Biochemist: The target is gp18, a baseplate plug protein of cyanophage Pam3, or possibly one domain of it. The site spans several strands and neighbouring loops.

The target sequence: MTISLIPLEQDPYKSYRVTLDGESYDVVVQYNQRLINQTSTNKNFLPESADSFTISVALTGSDPILKTSLKTNRDILGPYKYREGCPQGTLILRDTAADANLVDGKLYAPERVSYEGIGTRFLLLYESEE

The starting binder, an 81-residue minibinder: HLSKREYRIYSIILRQRVVSLRNNVRIAKHLQGKHPKVVEILKSRMRDHAAIIRRLKPLVKYDKKEIREVLRAFRKAMRAQ

Here is the predicted structure of the unmutated complex.
């Protein structure tokens, strides 16, 4: 078992050249701040920030093998393992915080990947068998 | 002393912190010596998790052996260079 870090930065669009399974890949992480369209004067109705990340993985020099939403605690490569060139380890975003917080007497936990937490709270890891 | 609701909430929080601490210790072990800034942030989060575990463990029923094991692993990870 080998774990390596892809050290993400707080950048709206960045490509990371990494070695996965001995091959060179370009991993693109893109931040899309999406707000629910407000046609009313009540701007406080929107959540504080609806952060949305996408991730793509490509062999260097090739079109992406996958492009999907970046979510925690799931193998990003899992649905794509049978595609030619797909890395065979586990690419996973780990939330290092467990923020179960009380809000108005009810348990609350964040459901989304935040821009502020990328690369520190949320770590992109590649786990491979060796 | 705890209400039924409070006991349930603390049990959920305790479980989440035990799982998070175990995962963070595993990650820190593999990243030790490679990513010093990330490891230091990770160790700070590990300390926060451990503090909450210690505070909550006397308040709710939980597998005490599991808590002892994760706290032992945490202390070992904090001593590693």
């Amino acid at each position: 078992m080998t774990i390596s870090l892809i050290p993400l930065e707080q950048d709206p669009y960045k490509s990371y050249r990494v070695t996965l399974d001995g091959e060179s890949y370009d991993v693109v992480v893109q931040y899309n701040q999406r707000l629910i369209n407000q046609t009313s004067t009540n701007k406080n109705f929107l959540p504080e920030s609806a952060d949305s990340f996408t991730i793509s993985v490509a062999l260097t020099g090739s079109d992406p093998i996958l492009k999907t939403s970046l979510k925690t605690n799931r193998d990003i490569l899992g649905p794509y393992k049978y595609r030619e060139g797909c890395p065979q380890g586990t690419l996973i975003l780990r939330d290092t915080a467990a923020d179960a917080n009380l809000v108005d007497g009810k348990l609350y936990a964040p459901e989304r990947v935040s821009y502020e937490g990328i690369g520190t709270r949320f770590l992109l890891l590649y786990e491979s068998e060796e | 002393h705890l209400s039924k609701r409070e006991y349930r909430i603390y049990s959920i929080i305790l479980r989440q912190r035990v799982v998070s601490l175990r995962n963070n210790v595993r990650i820190a072990k593999h990243l030790q010596g490679k990513h010093p800034k990330v490891v230091e942030i990770l160790k700070s989060r590990m300390r926060d998790h451990a503090a909450i575990i210690r505070r909550l463990k006397p308040l709710v029923k939980y597998d005490k052996k599991e808590i002892r094991e994760v706290l032992r692993a945490f202390r070992k990870a904090m001593r590693a260079q």

Structural biologist: All structures and binding outcomes here are computed, and none has been measured. Two binder helices face the site. The first runs past target L107, A98, R94 and L5, while the second meets T96, A97, T120 and L123.

Biochemist: What does the opening mutation, I9→E in the first helix, do?

Structural biologist: Predicted affinity rises, and this becomes the reference. Isoleucine rests against target L102, whereas glutamate finds no steady partner in this model, so the contacts don't explain the gain.

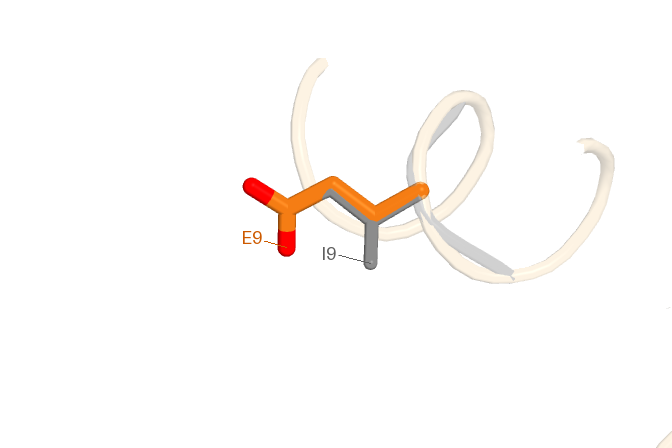
I9→E, with the old binder laid onto the new pose and no target residue near enough to draw; close-ups show old side chains gray, new ones orange and target residues blue. In every panel, a dashed line is a polar contact in that particular model; a bond that most other predictions lack is treated as absent in the text.

Biochemist: And R45→M, in the second helix?

Structural biologist: It is predicted to bind more weakly, so arginine stays. Methionine still lies against target T96 and R121 but loses the hydrogen bond to T96 and the contact with A97. Binder N24 and H49 also lose packing, suggesting that arginine helps seat its neighbours.

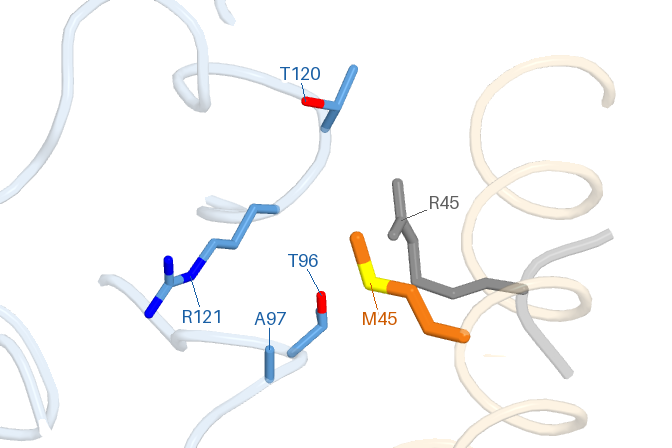
R45→M with target T96, A97, T120 and R121.

Biochemist: What about S20→V/N24→S/R45→L?

Structural biologist: Predicted affinity falls sharply, with no reliable pose. In the reference, S20 only grazes target A97 and A98, but N24 and R45 both hydrogen-bond to T96. Disturbing those bonds may be the cause, though no mutation is isolated.

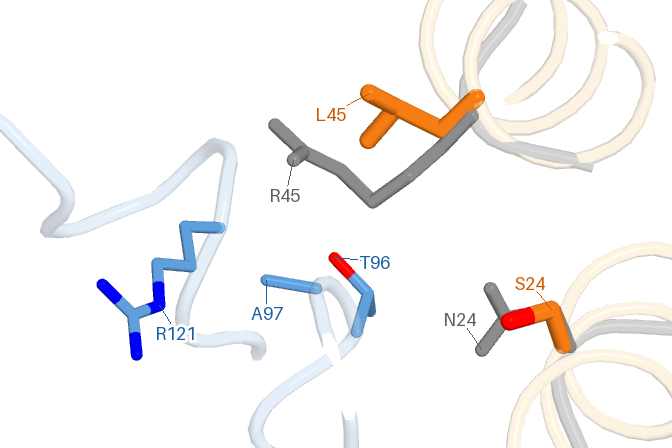
R45→L and N24→S, laid onto the earlier pose, with target T96, A97 and R121.

Biochemist: How does V19→T/I27→L/H49→Y fare?

Structural biologist: It is predicted to bind far more weakly, and its placement is uncertain. V19 has no steady target contact, I27 sits against target R94 and L125, and H49 hydrogen-bonds to the T96 backbone. Bulkier tyrosine might disrupt that bond, or leucine might fit poorly.

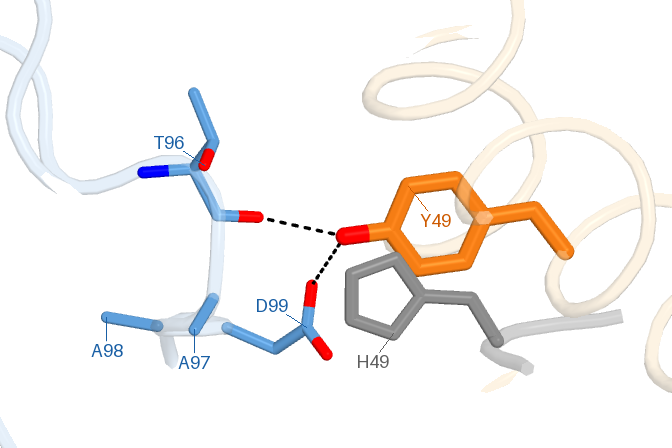
H49→Y with target T96, A97, A98 and D99.

Biochemist: Next is Q16→M, in the first helix.

Structural biologist: Predicted affinity is about the same, so the reference stands. Glutamine skims target A98 and A100, while methionine settles against both and reaches L102. Extra nonpolar contact doesn't always pay.

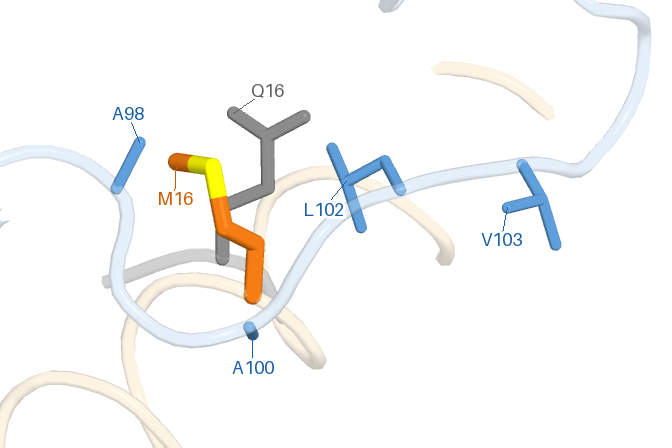
Q16→M with target A98, A100, L102 and V103.

Biochemist: What happens with R17→H/H30→N/I41→Q/S44→G?

Structural biologist: The design is predicted to bind more tightly, and all four mutations carry forward. R17, salt-bridged to target D99 at the start, has no steady contact in the reference, whereas histidine lies against A98. N30 keeps the contact with target I3, Q41 keeps T120, and position 44 stays clear. Histidine's new contact could help, but the credit belongs to the set.

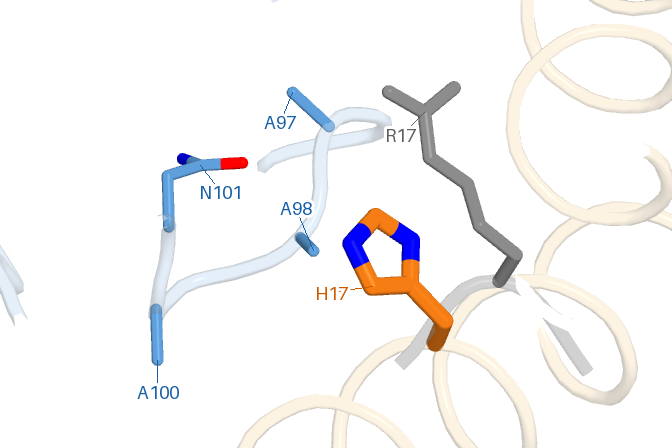
R17→H with target A97, A98, A100 and N101.

Biochemist: Then Q16→L/S20→V/N23→M, all along the first helix?

Structural biologist: Predicted affinity rises, making this the reference. Leucine exchanges glutamine's contact with target A100 for A98. Valine nestles against T96 and A98, and methionine against R94, where their predecessors made only glancing contacts. Nonpolar groups plausibly suit the target's methyl groups and arginine's hydrocarbon stem, though their shares are unknown. V20, also present in round three, is evidently tolerated here.

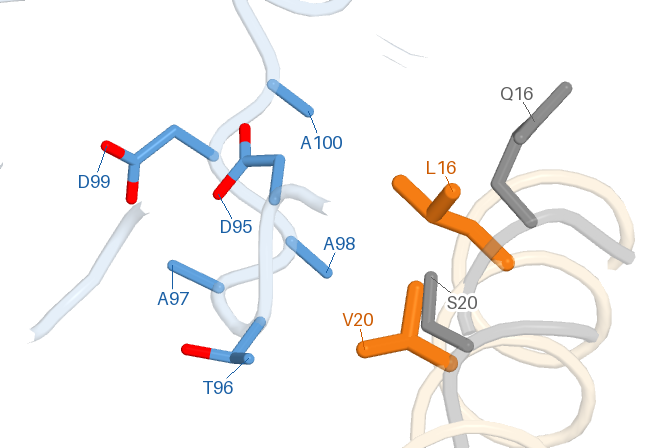
Q16→L and S20→V with target D95, T96, A97, A98, D99 and A100.

Biochemist: What does I27→K do in that helix?

Structural biologist: Predicted affinity drops steeply, and no convincing pose emerges. Isoleucine fits against target R94 and L125. Lysine would probably lose that fit and bring a positive charge close to the arginine.

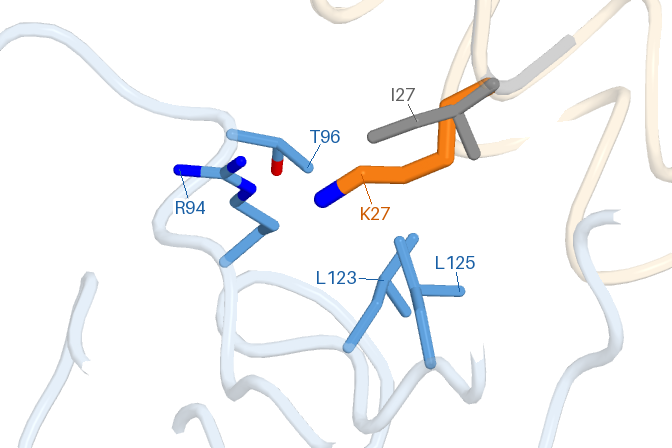
I27→K, laid onto the earlier pose, with target R94, T96, L123 and L125.

Biochemist: And L42→R, in the second helix?

Structural biologist: It is predicted to bind much more weakly, without a dependable pose. Leucine rests on target T96, and a long, charged side chain is probably hard to accommodate there. L42 stays.

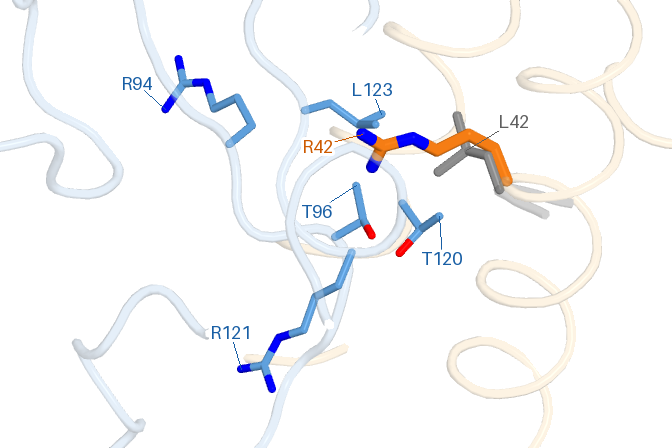
L42→R, laid onto the earlier pose, with target R94, T96, T120, R121 and L123.

Biochemist: What about D48→E, further along?

Structural biologist: Predicted affinity is essentially unchanged, and the reference holds. Neither acid touches the target steadily, so the extra length has little to act on.

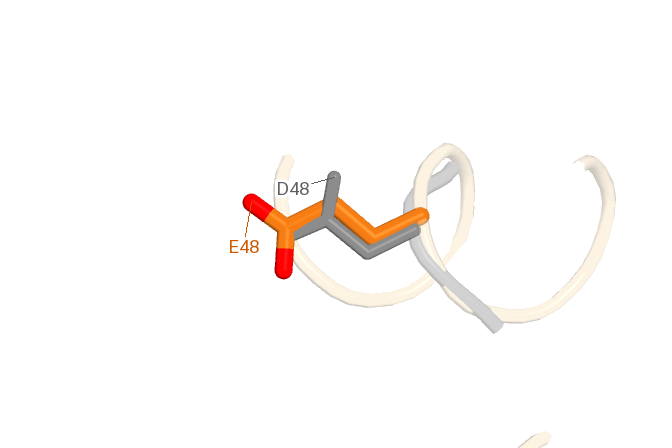
D48→E, with no target residue near enough to draw.

Biochemist: And I52→V?

Structural biologist: Predicted binding stays level, so isoleucine remains. This second-helix position lacks a steady target partner with either side chain.

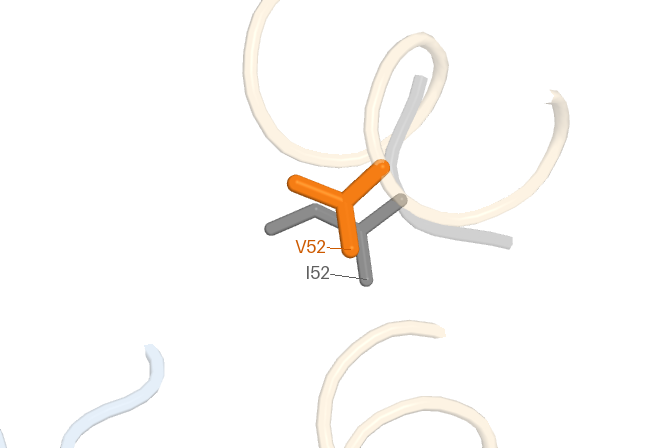
I52→V, with no target residue close enough to show.

Biochemist: How does Q41→T turn out?

Structural biologist: It is predicted to bind about as tightly, and glutamine is kept. The shorter threonine only brushes target T120, suggesting that close packing there matters little.

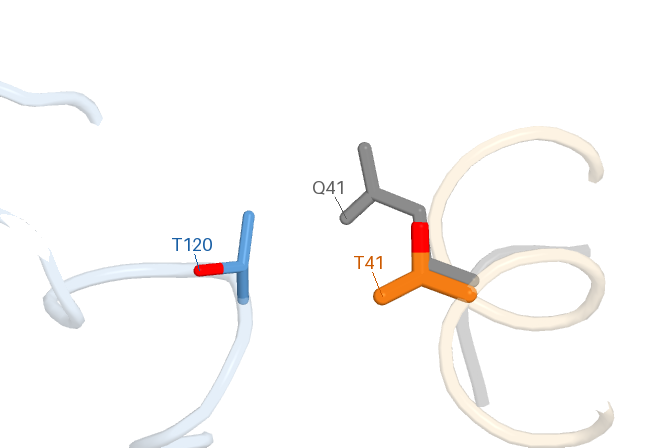
Q41→T with target T120.

Biochemist: Now H17→N/V20→D/N24→L/R45→N.

Structural biologist: Predicted affinity falls, so the set is dropped. N17 hardly reaches target A98, and D20 loses valine's contacts. L24 still touches T96, but its side chain cannot hydrogen-bond to the backbone. N45 keeps a hydrogen bond to T96 while losing R121. The pose shifts too: binder N30 gains a hydrogen bond to the target's I3 backbone, while L16 leaves A98 and I27 leaves R94. Those losses seem to outweigh the new bond.

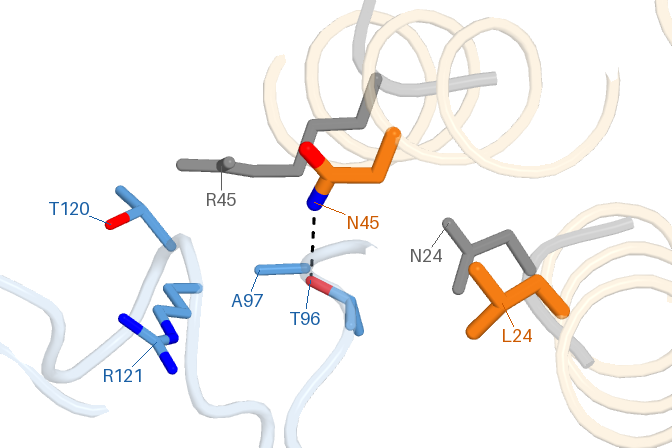
R45→N and N24→L with target T96, A97, T120 and R121.

Biochemist: What comes of I27→E/V38→F/L42→I/R45→L?

Structural biologist: It is predicted to bind far more weakly, with no trustworthy placement. The set puts a charge beside target L125, enlarges the valine that meets L5 and L123, reshapes the leucine on T96 and removes arginine's hydrogen bond. Any of these could contribute.

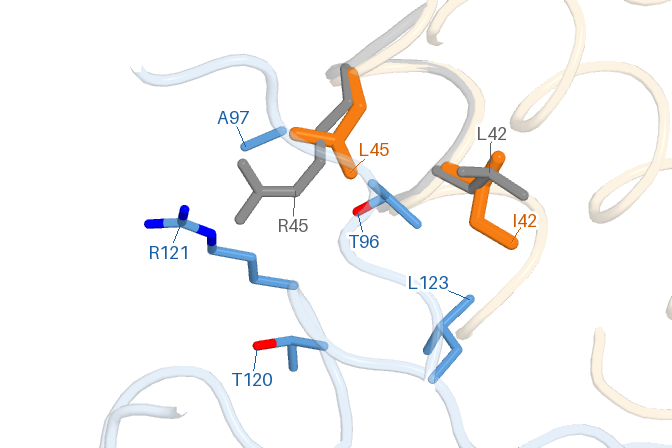
R45→L and L42→I, laid onto the earlier pose, with target T96, A97, T120, R121 and L123.

Biochemist: And L31→D, in the first helix?

Structural biologist: Predicted affinity falls a long way, and the binder has no clear pose. L31 lies against target L5. Aspartate likely sacrifices that hydrophobic pairing and would be costly to shield from water.

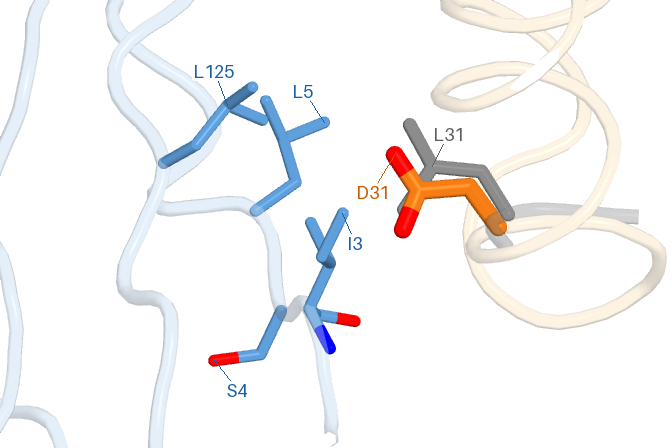
L31→D, laid onto the earlier pose, with target I3, S4, L5 and L125.

Biochemist: What about R5→K/I52→V/K57→S?

Structural biologist: Predicted affinity holds steady, as does the reference. None of these positions, spread over both helices, contacts the target consistently before or after.

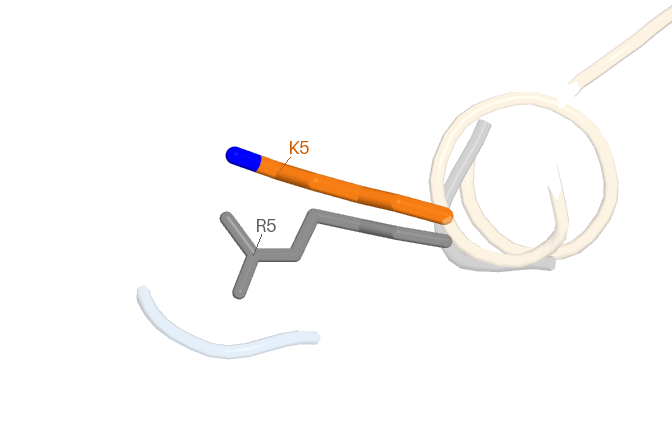
R5→K, with no target residue near enough to draw.

Biochemist: Which design is best overall?

Structural biologist: The round-seven design, carrying I9→E/Q16→L/R17→H/S20→V/N23→M/H30→N/I41→Q/S44→G. It is predicted to bind far more tightly than the start, with a confidently modelled interface in which E9 now touches target L102 and G105.

Its sequence: HLSKREYREYSIILRLHVVVLRMNVRIAKNLQGKHPKVVEQLKGRMRDHAAIIRRLKPLVKYDKKEIREVLRAFRKAMRAQ

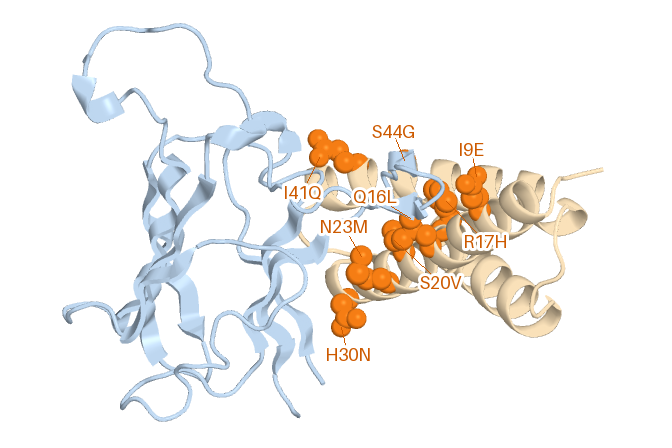
The final complex, with the target pale blue, the binder pale orange and side chains that differ from the start as orange spheres.

Biochemist: So what does this target want from a binder?

Structural biologist: The predictions favor hydrogen bonds to target T96 from binder N24, R45 and H49, although only R45 is tested alone. Around them they favor hydrophobic packing: I27 against target R94 and L125, L31 and V38 against L5, and L42 against T96. Nonpolar L16, V20 and M23 are favored as a group, with H17 alongside on target A98. Glutamate is preferred to isoleucine at binder position 9, while 41, 48 and 52 tolerate the substitutions tried. Avoid lysine at 27, aspartate at 31 and arginine at 42, all charges in packed positions, and avoid giving up the hydrogen bonds to T96.